# Side-chain swaps in a nanobody against a DUF2294 protein

The target is a DUF2294 domain-containing protein from a Syntrophomonadaceae bacterium.

Target sequence: MRVKIEGEISRAMTKYYREMLGKGPEETKVYIIEDMVLVRFRGILTRKEQQLVRTQRGCELVKEMRQVLRDSNIDEEERIIMDCTGFQVISSHCDLSTKTGEMVLIFIMDQNVGRIFSGKSCGKEMVISRHPL

Starting nanobody, numbered sequentially along the chain: QVKLEESGGGSVQAGGSLRLSCAASGHIYEIIAMGWFRQVPGKEREGVARIIAEDGDTWYADSVRDRFTISQDNAKNTVYLQMNSLKLEDTAIYYCTLLYWDDPDSDDPTYVWGQGTQVTVSS

Structure prediction before any mutation:
Amino acid sequence: MRVKIEGEISRAMTKYYREMLGKGPEETKVYIIEDMVLVRFRGILTRKEQQLVRTQRGCELVKEMRQVLRDSNIDEEERIIMDCTGFQVISSHCDLSTKTGEMVLIFIMDQNVGRIFSGKSCGKEMVISRHPL
Amino acid sequence: QVKLEESGGGSVQAGGSLRLSCAASGHIYEIIAMGWFRQVPGKEREGVARIIAEDGDTWYADSVRDRFTISQDNAKNTVYLQMNSLKLEDTAIYYCTLLYWDDPDSDDPTYVWGQGTQVTVSS
Repeated sequence: MRVKIEGEISRAMTKYYREMLGKGPEETKVYIIEDMVLVRFRGILTRKEQQLVRTQRGCELVKEMRQVLRDSNIDEEERIIMDCTGFQVISSHCDLSTKTGEMVLIFIMDQNVGRIFSGKSCGKEMVISRHPL
Repeated sequence: QVKLEESGGGSVQAGGSLRLSCAASGHIYEIIAMGWFRQVPGKEREGVARIIAEDGDTWYADSVRDRFTISQDNAKNTVYLQMNSLKLEDTAIYYCTLLYWDDPDSDDPTYVWGQGTQVTVSS
């Protein structure tokens, strides 16, 4: 079955977070840049979290809870990326903004997947490059 | 459109060997990578091995490193998985994967999965 890679990542990560949190993000965007797969969620805070982030103490608690939750599930998030791309994740990074309700995930891949997914054999060198049939 | 045909699966006793083959057919402009995943029923899929067509760079899961070897025949658009010293935990459905360009004007590569072939290791 054919899949558009960024679209499949978006669907899989949205489904994963919906199942884990009981509420999916309002929007998910995926960017593949060099060796990085970036996943940006908007509207990721639950109702309880939206109430809590109105105070400094609440922001601290929400950030701490989300970090512990992600640390418990990091292998599954990385597996989703590997399943969707066919390449391995070297490291992953996450930050949640309690100010905006956004979350950013960054997966560092074992190859320059941005070039692999955008570059055909027709190269940047002009007259020397050969394009196989 | 592109079809992956896996073969070579079956039953074998622990310690034995099997060789999986996967041939891609249909319109392929350029193969980027081929690989294998496996899935034990009730568990999540896991990557097994991958080879990049251009330079032959390989990756293996730790659980199969030194026992499995991935190789390719680019003239036949075929990838192989030689599985040696098989263990009970290698029992799974093995899926071939292909990442490729379907024409020079495509804006995204295409990623496809085979239907899978059963490998069963018994004591």

All structures, and all gains, losses and unchanged outcomes, are computed estimates rather than measurements.

## Trial 1: Y111M

Binder Tyr111, in the CDR3 loop, rests against target Cys84 and Thr85. For the Y111M variant, the predicted strength of binding grows. Met111 keeps the Thr85 contact and forms a backbone-to-backbone hydrogen bond with target Val3. A flexible side chain may let the backbones approach more easily than a rigid ring does. This variant becomes the baseline, the design on which further swaps are made.

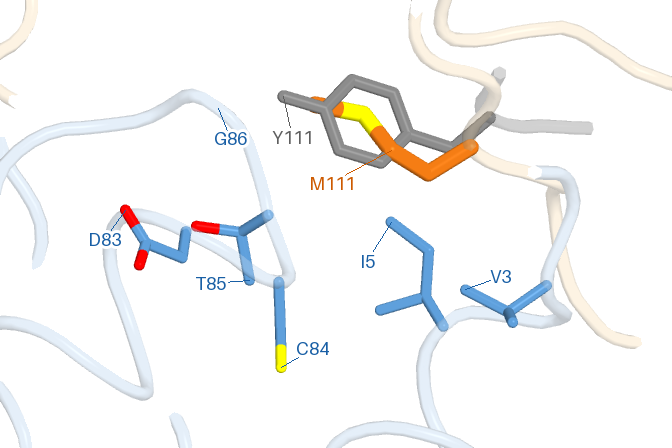
Y111M, with the old side chain gray, the new one orange, and target residues including Val3, Cys84 and Thr85 blue. Dashes in these pictures mark polar contacts in a single prediction; a bond that most other predictions lack is treated as absent in the text.

## Trial 2: W101Y and V112L

Binder Trp101 lies against target Phe117, Ser118 and Lys120, while binder Val112 touches target Arg2. With W101Y and V112L in place, the target is predicted to be engaged about as well as by the baseline. Tyr101 trades the Ser118 contact for a hydrogen bond to the Phe117 backbone, and Leu112 additionally reaches target Met1. Both swaps conserve side-chain character, which may explain the tolerance. Neither is kept.

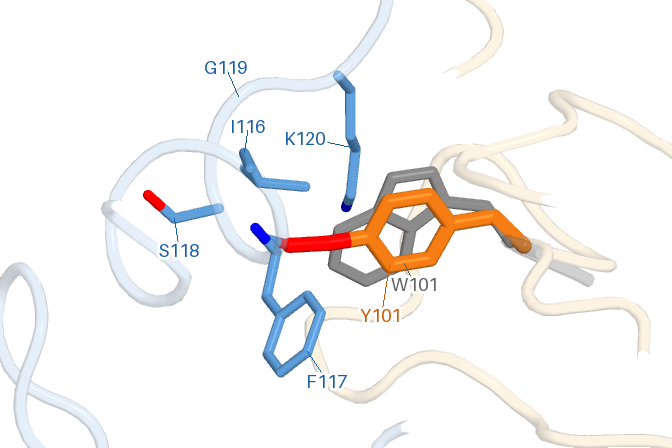
W101Y beside target Phe117, Ser118 and Lys120.

## Trial 3: E30R and M111L

Binder Glu30, in CDR1, touches target Lys120 and hydrogen-bonds to the Ser121 backbone; binder Met111 meets target Val3 and Thr85. With E30R and M111L, the modelled binder holds the target about as firmly, so the baseline stands. Arg30 bonds to the backbone of target Gly119. Leu111 retains the Val3 bond and touches target Cys84, suggesting that another aliphatic residue can serve here.

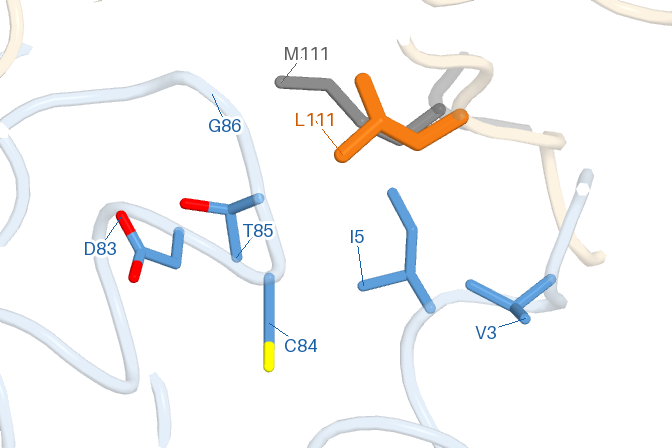
M111L beside target Val3, Cys84 and Thr85.

## Trial 4: E30R and T110Y

Binder Glu30 again starts beside target Lys120 and Ser121, while Thr110 in CDR3 touches target Arg2 and hydrogen-bonds to Lys4. When E30R and T110Y are tried, binding to the target rises, per the model. Tyr110 lies against Arg2 and Lys4, whereas Arg30 only grazes target Cys122. An aromatic ring suits the long stems of basic side chains, a plausible source of the gain, although neither swap is tested alone. Both enter the baseline.

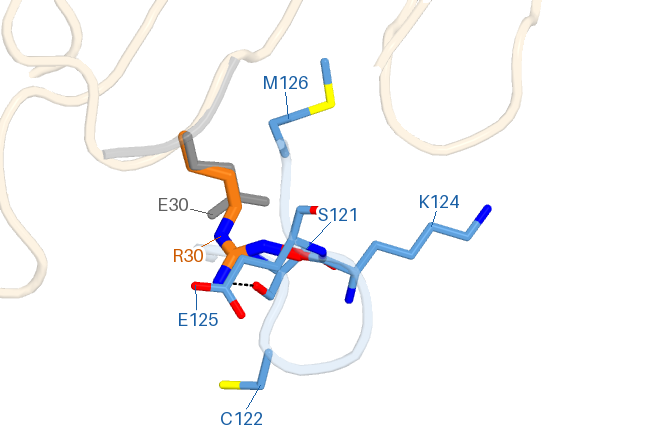
E30R near target Ser121 and Cys122, with the old binder laid onto the new pose.

## Trial 5: L99Q and M111Q

Binder Leu99, in CDR3, contacts target Ile5 and Phe117, and binder Met111 meets target Val3 and Thr85. As long as L99Q and M111Q are included, the binder is expected to fall far short of the baseline. No reliable pose emerges, so new contacts are unknown. Placing two amides in largely nonpolar surroundings may be costly.

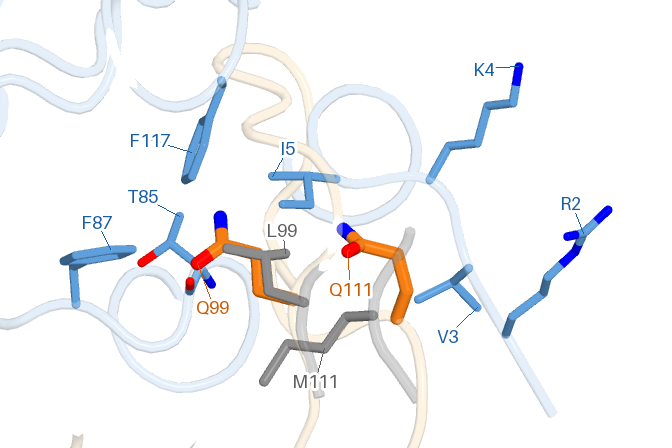
L99Q and M111Q overlaid on the earlier pose, near target Val3, Ile5, Thr85 and Phe117.

## Trial 6: Y110S and M111R

Binder Tyr110 lines target Arg2 and Lys4, and neighboring Met111 bridges target Val3 and Thr85. Y110S with M111R likely disfavors complex formation, by a large computed margin. The variant cannot be placed with confidence. It may suffer from losing the ring, from adding positive charge near the target's basic N-terminus, or from both.

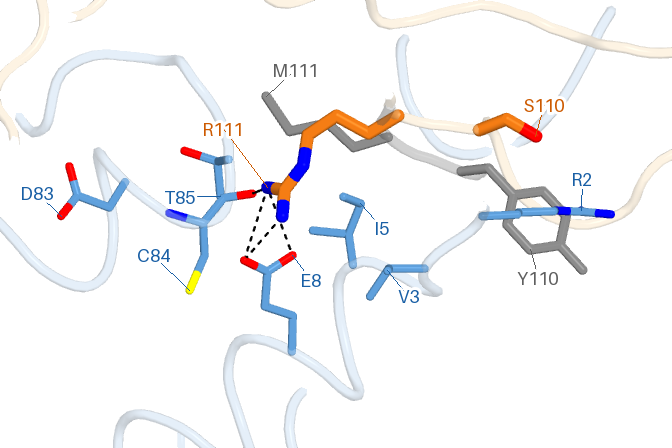
Y110S and M111R near target Arg2, Val3 and Thr85.

## Trial 7: L99N and D108E

Binder Leu99 touches target Ile5 and Phe117; binder Asp108 forms a salt bridge with target Lys4 but sits near the like-charged Glu6. For the L99N and D108E variant, the predicted strength of binding grows. Asn99 still touches Phe117 and hydrogen-bonds to the backbone of target Thr85. Glu108 loses the salt bridge and remains near Glu6, but bonds to its backbone. Binder Ile32, Ala33 and Met111 gain contacts with target Phe117, Phe87 and Cys84, respectively. Either new bond may help seat the binder more closely, and both swaps join the baseline.

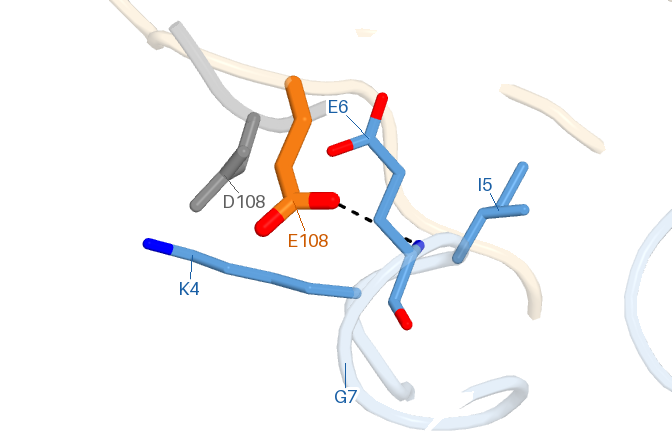
D108E beside target Lys4, Ile5 and Glu6.

## Trial 8: Y29Q and Y100K

Binder Tyr29, in CDR1, has no persistent target contact, while Tyr100 in CDR3 hydrogen-bonds to target Arg2. With Y29Q and Y100K in place, modelled engagement of the target is far poorer than with the baseline. Neither new residue makes a lasting contact, and other contacts shift, with binder Tyr110 leaving target Val3. Lysine may be repelled by Arg2, or either tyrosine may support the shape of its loop.

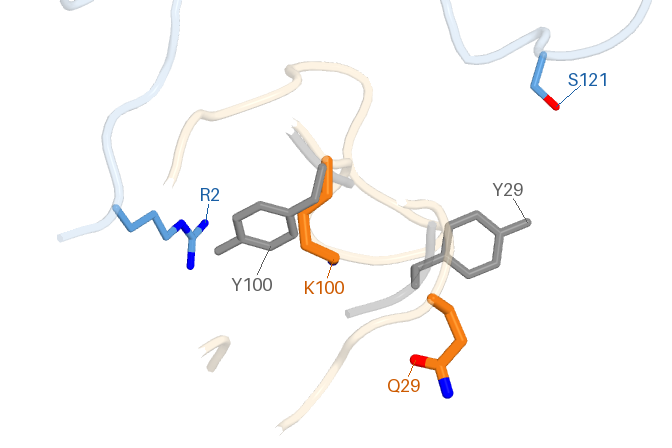
Y29Q and Y100K with target Arg2 and Ser121.

## Trial 9: S106Y and V112D

In CDR3, Ser106 makes no consistent contact, and Val112 touches target Arg2. With S106Y and V112D, the binder is predicted to hold the target far less firmly. No dependable pose is available to explain this. Aspartate might have paired with Arg2, so a nearby opposite charge is no guarantee of a gain.

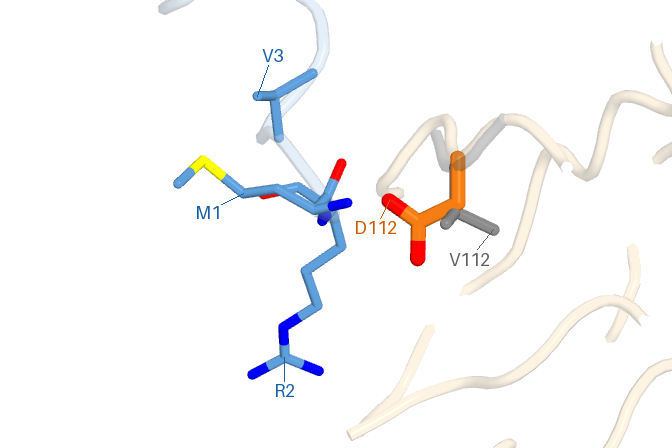
V112D overlaid on the earlier pose, near target Met1, Arg2 and Val3.

## Trial 10: E108D and M111K

Binder Glu108 contacts target Lys4 and Glu6, and binder Met111 now nestles among target Ile5, Cys84, Thr85 and Gly86. When E108D and M111K are tried, binding drops sharply, per the model, and the pose is uncertain. Earlier baselines accommodate Asp108, so a charge in the mostly nonpolar site around binder position 111 is the likelier cause.

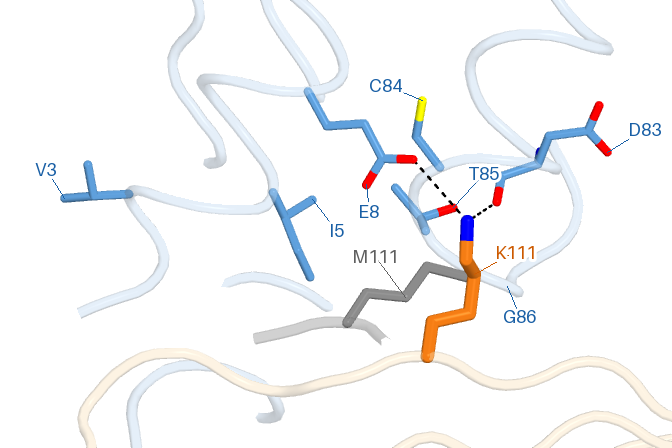
M111K among target Ile5, Cys84, Thr85 and Gly86.

## Trial 11: I32M and Y110F

Ile32 in CDR1 touches target Phe117, and binder Tyr110 spans target Arg2, Val3 and Lys4. As long as I32M and Y110F are included, the binder is expected to underperform the baseline by a wide margin. Met32 additionally reaches target Ile116, but Phe110 loses Val3, and binder Pro109 loses its backbone hydrogen bond with target Ile5. Either seemingly mild swap may nudge CDR3 out of alignment.

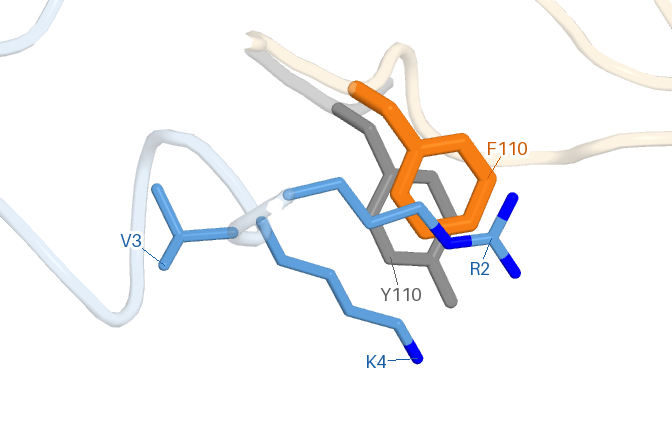
Y110F beside target Arg2, Val3 and Lys4.

## Trial 12: S106Y and M111Q

Binder Ser106 lacks a regular partner, whereas Met111 bonds to target Val3 and fills the site by Ile5 and Thr85. S106Y with M111Q likely disfavors complex formation strongly, according to the prediction. No trustworthy pose results. Glutamine may be too polar to replace methionine, but each swap also appears in another large loss, so the cause is unresolved.

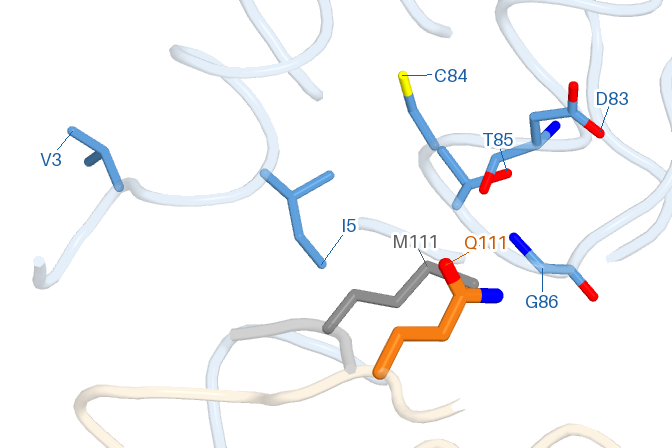
M111Q among target Val3, Ile5 and Thr85.

## Trial 13: A33Y and M111F

Ala33 in CDR1 touches target Phe87, and binder Met111 sits between target Ile5 and the Cys84 to Gly86 stretch. For the A33Y and M111F variant, the computed strength of binding shrinks greatly. The binder's placement is unclear, but either added ring could crowd a closely fitted site.

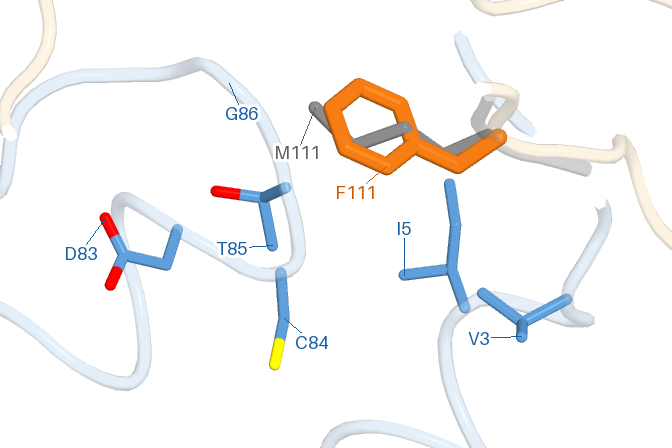
M111F among target Ile5, Cys84, Thr85 and Gly86.

## Trial 14: I32V and A33Y

Binder Ile32 and Ala33 rest on target Phe117 and Phe87, respectively. With I32V and A33Y, the modelled binder holds the target much less firmly and has no well-defined pose. A second loss involving Tyr33 is consistent with limited room beside Phe87, although shortening Ile32 may also contribute.

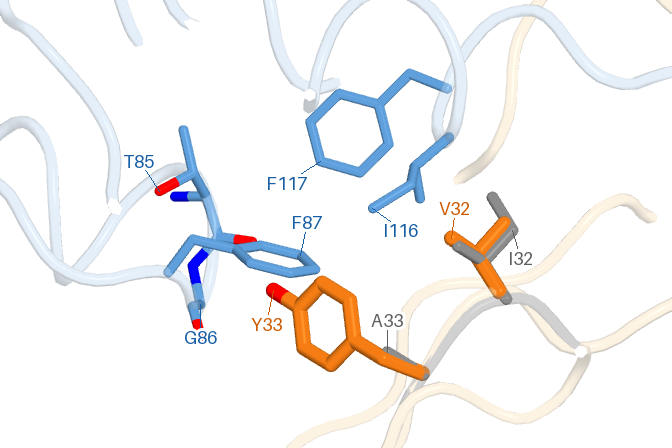
I32V and A33Y overlaid on the earlier pose, near target Phe87 and Phe117.

## Trial 15: P109T and Y110V

Binder Pro109 touches target Phe117 and pairs its backbone with Ile5; binder Tyr110 covers target Arg2 through Lys4. With P109T and Y110V in place, the target is predicted to be engaged less well than by the baseline. Thr109 gains a hydrogen bond to the Phe117 backbone but loses the one to Ile5, and Val110 reaches only Lys4. A looser hold on the target's N-terminal segment probably outweighs the new bond.

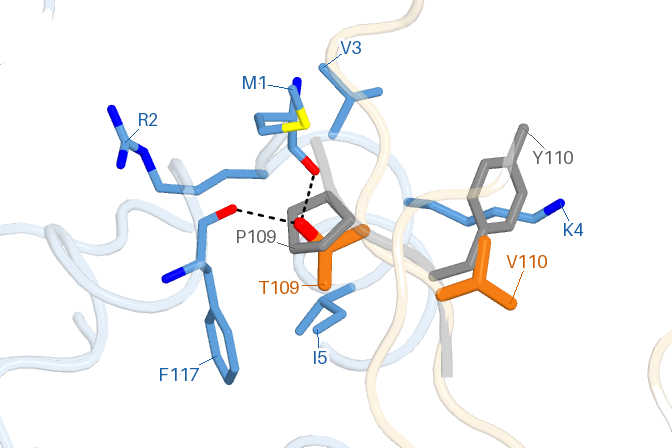
P109T and Y110V beside target Arg2, Lys4, Ile5 and Phe117.

## Trial 16: N99R and Y110R

Binder Asn99 bonds to target Thr85 and touches Phe117, while binder Tyr110 lies along target Arg2 through Lys4. When N99R and Y110R are tried, modelled binding falls steeply. No credible pose remains. Arg99 may be too large for its site, and Arg110 may be repelled by Arg2 and Lys4.

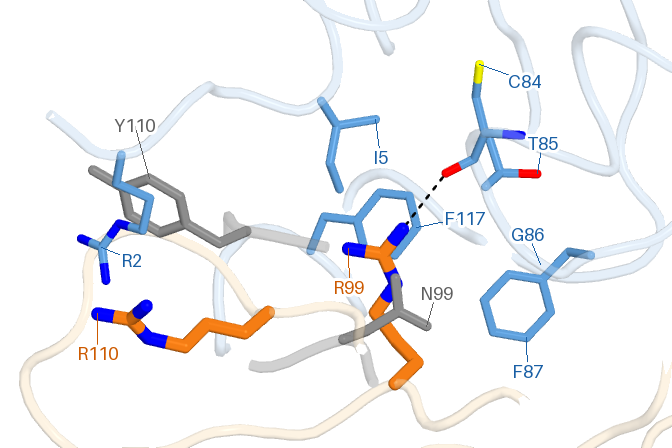
N99R and Y110R near target Arg2, Thr85 and Phe117.

## The final design

The best design is the baseline from trial 7, carrying E30R, L99N, D108E, T110Y and Y111M. Its predicted binding is far better than that of the start, and its interface is modelled with moderate confidence.

Final sequence: QVKLEESGGGSVQAGGSLRLSCAASGHIYRIIAMGWFRQVPGKEREGVARIIAEDGDTWYADSVRDRFTISQDNAKNTVYLQMNSLKLEDTAIYYCTLNYWDDPDSDEPYMVWGQGTQVTVSS

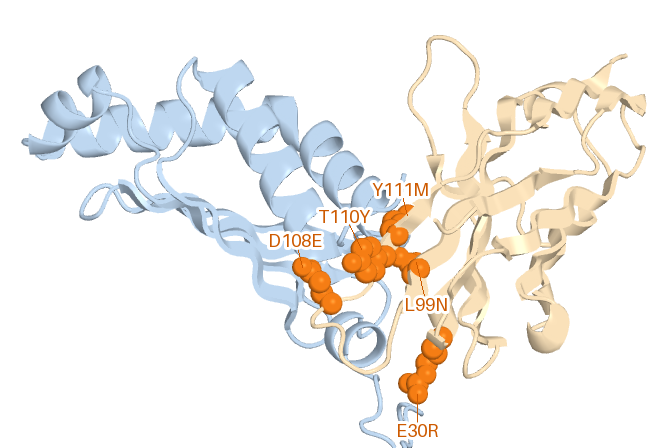
The final complex, with the target pale blue, the binder pale orange and side chains that differ from the start as orange spheres.

## What the target wants from a binder

The predictions favor a CDR3 that runs along the target's N-terminal segment, with the backbones of binder Pro109 and Met111 bonded to target Ile5 and Val3. Binder position 111 suits a flexible, nonpolar side chain: methionine gives the only gain traced to a single swap, and leucine appears tolerated. Tyrosines at binder positions 100 and 110 suit the basic stretch around target Arg2. Binder Asn99 and Glu108, favored as a pair, supply hydrogen bonds to the target backbone.

Target Phe87 and Phe117 offer a second, hydrophobic anchor, met by binder Ile32, a small Ala33 and an aromatic residue at 101. Binder Glu44 and Arg50 form salt bridges with target Arg79 and Asp110, though no trial tests them.

The predictions disfavor designs with positive charge at binder positions 99, 100, 110 or 111, glutamine or a ring at 111, tyrosine at 33, or a replacement for Tyr110. Nearly all of these warnings come from paired swaps, so the share of each residue remains an inference.